Side-chain changes in a minibinder for a Geobacillus protein

Our target was an AtuA-like ferredoxin-fold domain-containing protein from Geobacillus.

Target sequence: MKAKLYDLAHCRAGDKGNTLILSLIPFQEKDYPLLCRAVTPEKVKDHLCDIVKGDIVRYELPNIAALQFVCHHALDGGVTTSLALDPHGKTLSYALLGMEIDISDCV

Starting binder sequence: DEREKEEALIAELLDFIIEQLMEVLENKSEATVKSALRAIAEKREEIAERMKGIKSEAAREFIDRAARFGEAAVEAMYNQ

Predicted complex (target, then binder):
Amino acid sequence: MKAKLYDLAHCRAGDKGNTLILSLIPFQEKDYPLLCRAVTPEKVKDHLCDIVKGDIVRYELPNIAALQFVCHHALDGGVTTSLALDPHGKTLSYALLGMEIDISDCV
Amino acid sequence: DEREKEEALIAELLDFIIEQLMEVLENKSEATVKSALRAIAEKREEIAERMKGIKSEAAREFIDRAARFGEAAVEAMYNQ
Repeated sequence: MKAKLYDLAHCRAGDKGNTLILSLIPFQEKDYPLLCRAVTPEKVKDHLCDIVKGDIVRYELPNIAALQFVCHHALDGGVTTSLALDPHGKTLSYALLGMEIDISDCV
Repeated sequence: DEREKEEALIAELLDFIIEQLMEVLENKSEATVKSALRAIAEKREEIAERMKGIKSEAAREFIDRAARFGEAAVEAMYNQ
């Protein structure tokens, strides 16, 4: 059974230079383990591969049930294959929230 | 409606937190971290004041989670 990430979490994006950050905070803390399992750096990079060319580092913040992604070499439009038209990266938060995740373990 | 108002306030707080995280990433120093933590705390108080009249326990809990997220993220990125 699949769900869209926007049904489970808030996401906010920000950028400075060629670094993109994505903050992912589930509406309910009980969904944090599911997000850890489903929203890996590899899945995020695959989903956003047209925009993020470098490594993605995921900071796990279990005490507050949230994930912070730092995406390197992102939004490098002049010398890469992608160009972001939204300077605050709000389109990218919506793009991440469109990711489908497997919720089969949820009862 | 009330849920939309709650979501807008949460989004505003998160956007502000993102700005602070970007400042820490650009200029990693103890002074920048302290400034970011202070700014996040002040923004949380502003949002909490604007939340008066919204009695949702879940909304207040999420505001607290968002602020604590910002503090934890600032510290994690500085120490990495």

Every structure and binding change you will meet here was predicted by computation, and none was measured.

We began with the binder mutation D64->N, which was predicted to boost binding greatly. Neither aspartate nor asparagine at this helix 3 position made steady contact with the target. Elsewhere, binder I18 picked up target A13, and binder R65 lost its salt bridge to target E29. Those contacts did not explain the gain. N64 was carried forward.

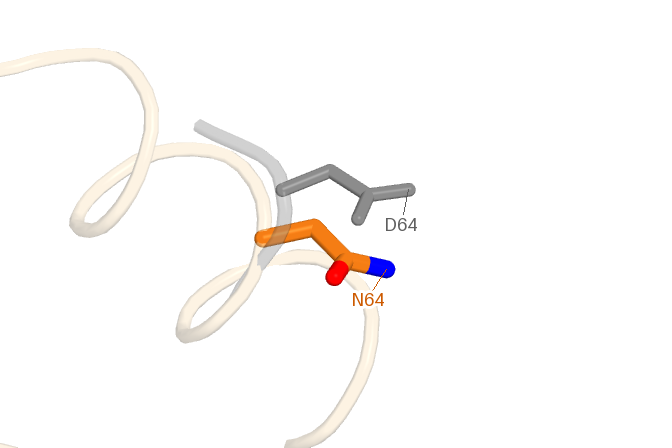
Binder mutation D64->N, with the old side chain gray and the new orange; target residues, blue in close-ups, were too distant to draw here. These views use one predicted model apiece and draw its polar contacts as dashes; the text follows the consensus of the predictions, so the two can differ.

Next, I10->T/I18->T, both in helix 1, came out behind the best design so far in the prediction. Binder I10 had rested against target H10, which threonine only grazed. Binder I18 had covered target R12, A13, G14 and I21, while T18 reached only I21. The smaller, more polar side chains probably covered this strand surface less well.

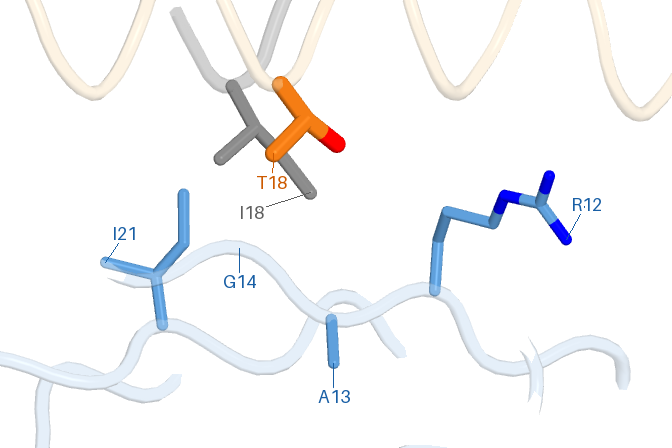
Binder mutation I18->T beside target R12, A13, G14 and I21.

A11->F/E26->D was computed to be strongly unfavorable. Binder A11 had just brushed target R12, and binder E26 had formed a salt bridge with target K16. The variant could not be placed reliably on the target, so crowding by the ring and the shorter reach of aspartate were only possible causes.

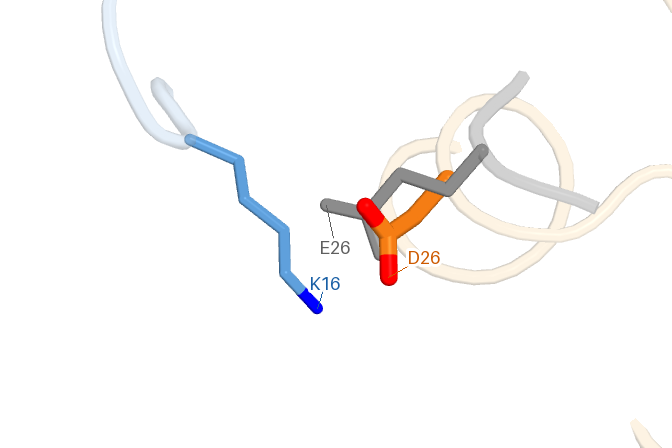
Binder mutation E26->D beside target K16.

With D15->N/R65->I, the modelled interaction got much weaker. Binder D15 had paired with target R12, while binder R65 had hydrogen-bonded to the backbone of target P26 and I64. No dependable arrangement of the complex emerged, and losing either charged side chain could have been responsible.

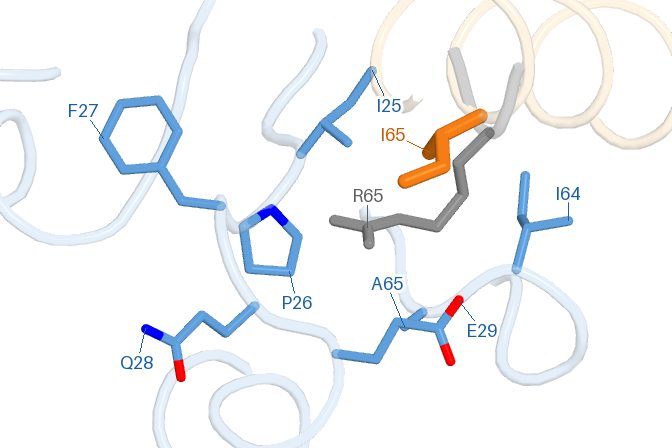
Binder mutation R65->I near target P26, E29 and I64.

R65->V, on its own, was predicted to diminish binding sharply. Besides making its backbone hydrogen bonds, the arginine had lain against target E29 and I64. Valine held no steady contact, and binder I10, I18 and A72 lost contacts too. This suggested that the long, hydrogen-donating arginine helped to seat both helices.

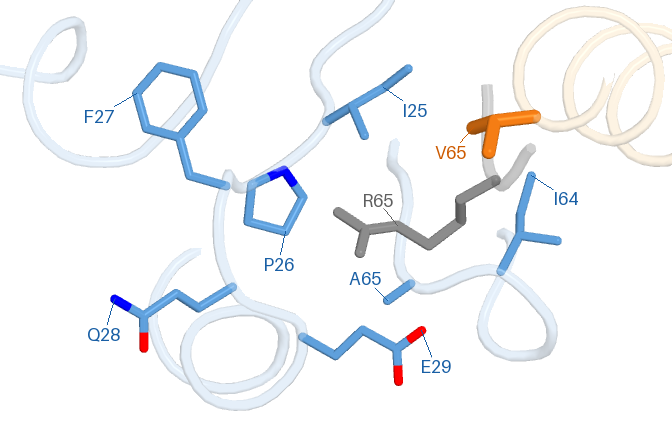
Binder mutation R65->V near target P26, E29 and I64.

L14->F/M22->E came out far behind in the prediction. Binder F14 kept the leucine's contacts with target R12 and I25 and added H10. At position 22, glutamate gave up methionine's contacts with target T19, L20 and I21. It hydrogen-bonded to the backbone of target D15, but also brought its negative charge close to that aspartate. Repulsion and lost nonpolar contact were plausible causes, although F14 could have contributed.

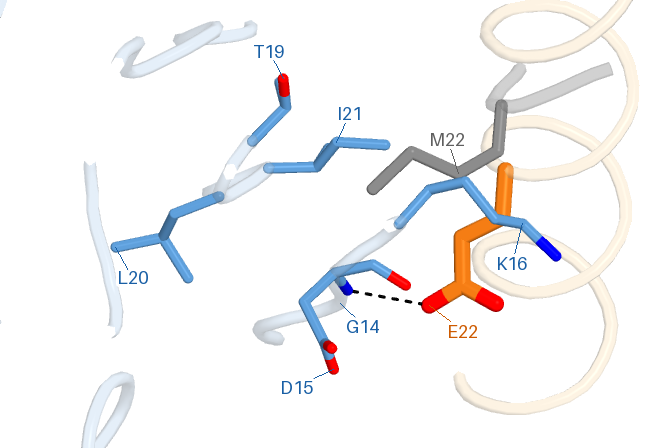
Binder mutation M22->E among target G14, D15, K16, T19, L20 and I21.

For E26->F/A66->E, the computed effect was heavily unfavorable. Binder F26 lost the salt bridge to target K16 and scarcely reached target T19. Binder E66, replacing an alanine that had skimmed target I25, formed a salt bridge with target R12, while binder D15 and I18 lost their hold on that arginine. The new pairing seemed to come at the expense of existing ones.

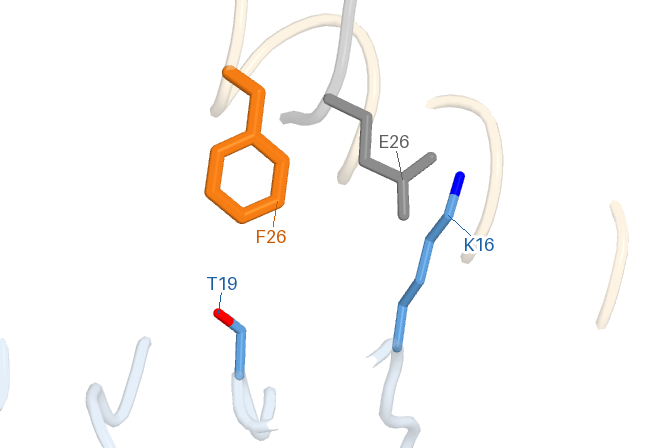
Binder mutation E26->F beside target K16 and T19.

M22->F/L25->E was predicted to boost binding. Like the methionine, binder F22 lay across target D15, K16, T19 and I21, and it traded L20 for G14. Binder E25 kept the leucine's contact with target V70 but let go of I21. A flat, uncharged ring may have suited the exposed backbone around the glycine, though neither mutation was tested alone. Both joined N64 in the best design so far.

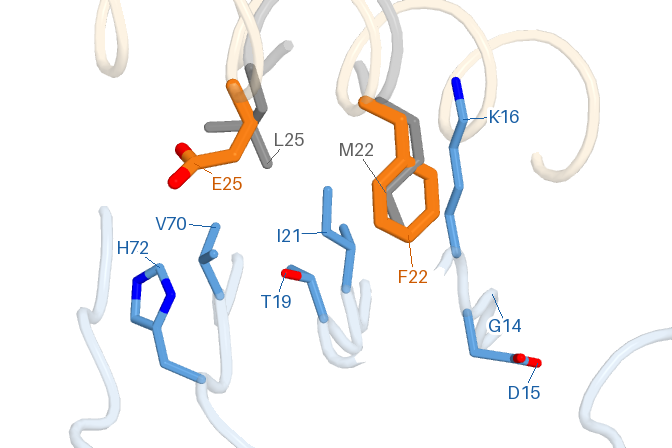
Binder mutations M22->F/L25->E with target G14, D15, K16, T19, I21 and V70.

The modelled interaction became far weaker with D15->E/A73->V. Binder E15 preserved the salt bridge to target R12, and V73 pressed against target L61 and Q68, which alanine had hardly reached. However, binder A72 lost target L61, binder E25 lost target V70, and binder R65 moved a backbone hydrogen bond from target I64 to F27. The added bulk may have shifted the fit, but the contacts did not clearly explain so large a drop.

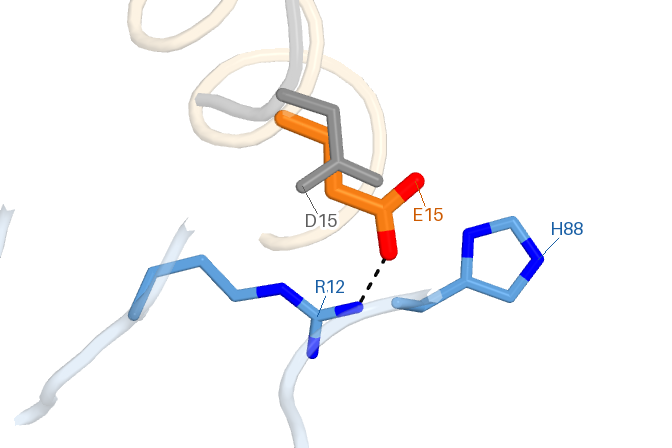
Binder mutation D15->E beside target R12 and H88.

L21->S was computed to be unfavorable. The binder's leucine had sat against target I21, whereas serine made a hydrogen bond to target Q68. Contacts with target V70 and I64 also fell away elsewhere. Apparently the new polar bond did not repay the lost hydrophobic packing.

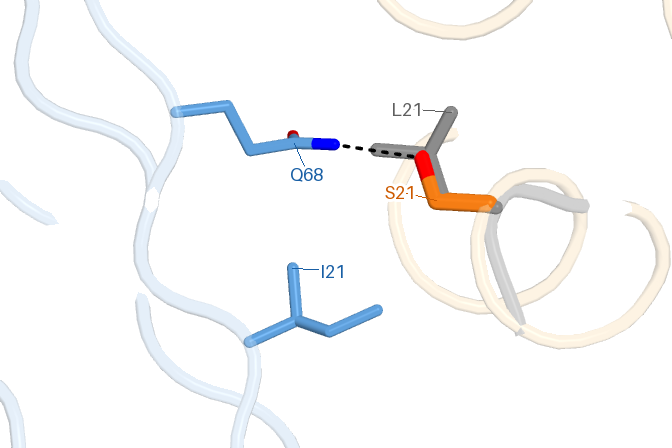
Binder mutation L21->S beside target I21 and Q68.

R65->K fell far behind the best design so far in the prediction. Lysine kept the positive charge and leaned on target I25, but made none of arginine's hydrogen bonds to the backbone of target P26 and I64. Charge alone therefore seemed insufficient, perhaps because arginine's broad guanidinium group can donate to several backbone oxygens in a geometry lysine cannot copy.

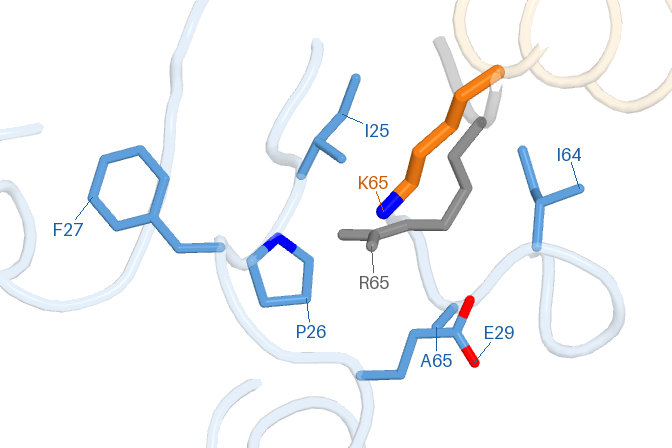
Binder mutation R65->K near target I25, P26, E29 and I64.

L21->R/F22->L was predicted to diminish binding greatly. Both original binder residues had touched target I21, and F22 had also covered the target stretch from G14 to K16. The variant had no trustworthy placement. A charge in that nonpolar contact, or the loss of the ring, might have been to blame.

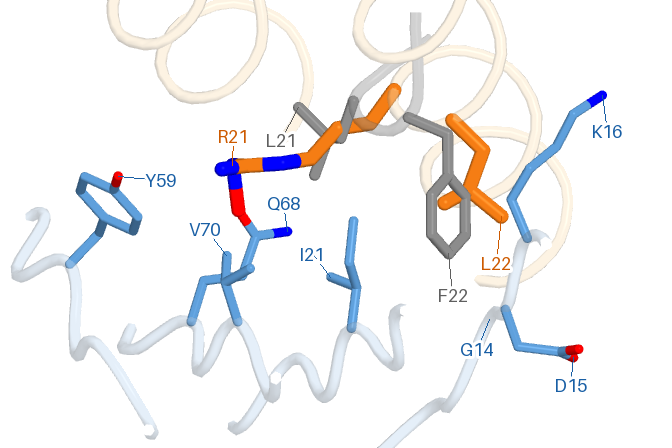
Binder mutations L21->R/F22->L with target G14, D15, K16, I21 and Q68.

With R65->M, the modelled interaction again got much weaker. Methionine stayed against target I64 but could not supply the backbone hydrogen bonds. As with valine and lysine, binder I10 lost target H10 and binder I18 lost target I21. A long side chain without arginine's polar tip did not appear to hold the binder in the same position.

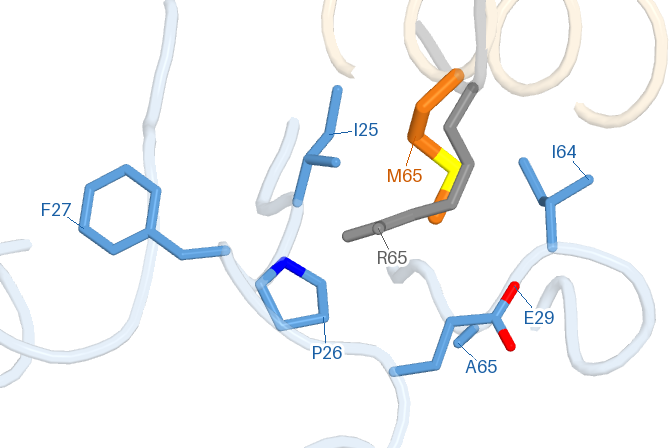
Binder mutation R65->M near target P26, E29 and I64.

M77->G was computed to be highly unfavorable. This methionine, late in binder helix 3, had nestled against target Y59 and Q68, and without it the binder's position was uncertain. Glycine removes the side chain and also tends to destabilize helices, so either effect could have mattered.

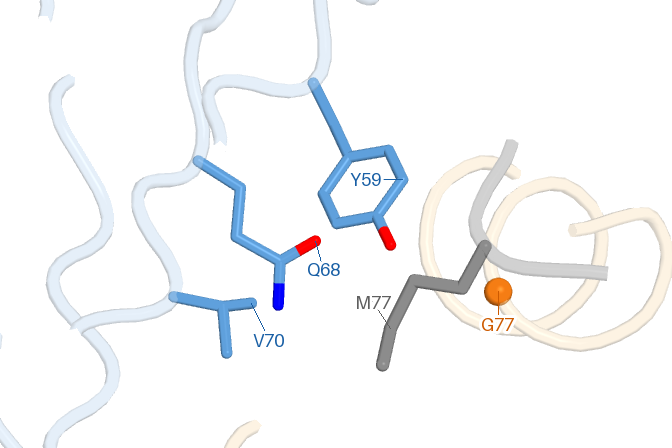
Binder mutation M77->G beside target Y59, Q68 and V70.

The prediction put D15->Y/L21->R far behind. These mutations removed the binder acid that paired with target R12 and the leucine that met target I21. With no reliable complex to inspect, we could not separate their effects, though both variants carrying binder R21 had now fared badly.

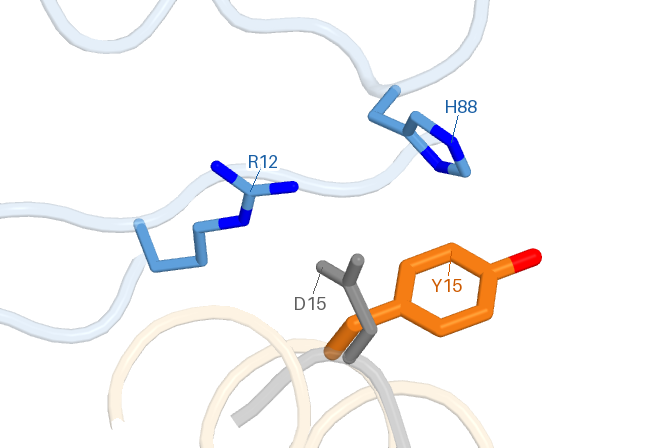
Binder mutation D15->Y, overlaid on the earlier design's pose, beside target R12 and H88.

I10->L/R68->Y came out ahead in the prediction. Binder L10 kept the contact with target H10. Binder R68 had hydrogen-bonded to the backbone of target N63 and rested on I64, whereas tyrosine merely brushed I64. Its neighbor, binder F69, gained target L67. A subtle resettling was possible, but the contacts offered no clear explanation. Both mutations were kept in the best design so far.

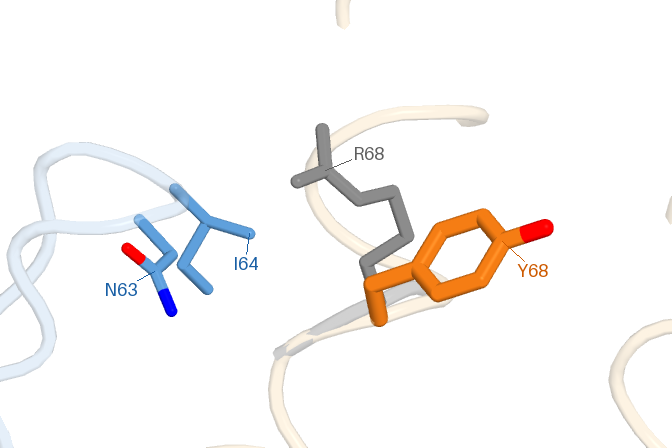
Binder mutation R68->Y beside target N63 and I64.

A11->E left predicted binding essentially unchanged. Where alanine had only grazed target R12, glutamate lay against it and formed a salt bridge. That arginine already had binder D15 as a partner, so another acid may have had little to add. The mutation was not kept.

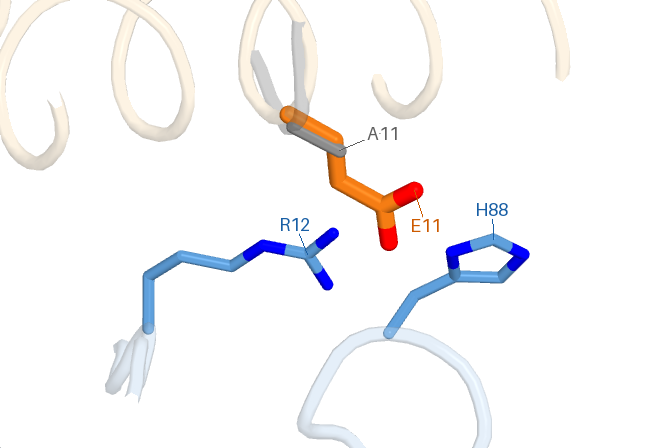
Binder mutation A11->E beside target R12 and H88.

The best design overall thus carried I10->L/M22->F/L25->E/D64->N/R68->Y. It was predicted to bind far better than the start, with a confidently modelled interface.

Final binder sequence: DEREKEEALLAELLDFIIEQLFEVEENKSEATVKSALRAIAEKREEIAERMKGIKSEAAREFINRAAYFGEAAVEAMYNQ

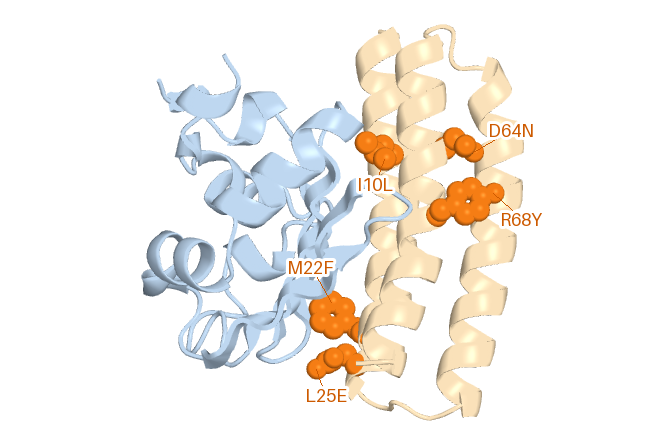
The final complex, with the target pale blue, the binder pale orange and the side chains that differ from the start as orange spheres.

So what did this target want from a binder? Along helix 1, the predictions favored nonpolar side chains over the target's strands: L10 on target H10, L14 and I18 on R12, L21 on I21, and F22 across G14 to K16. Binder acids flanked this patch, with D15 pairing with target R12, and E23 and E26 with target K16.

On helix 3, the clearest preference was for arginine at 65, hydrogen-bonded to the target backbone at P26. Binder F62 and F69 covered the surface around target I25, although neither was varied, and M77 lay against target Y59. Asparagine was strongly favored over aspartate at binder position 64, despite having no steady contact.

The predictions argued against replacing binder R65, even with lysine, and against shrinking L21 to serine or M77 to glycine. Less directly, the paired mutations warned against threonines at binder positions 10 and 18, arginine at 21, and an acid at 22 beside target D15. Extra salt bridges to target R12 brought no evident predicted gain, so keeping the nonpolar packing and the R65 anchor came first.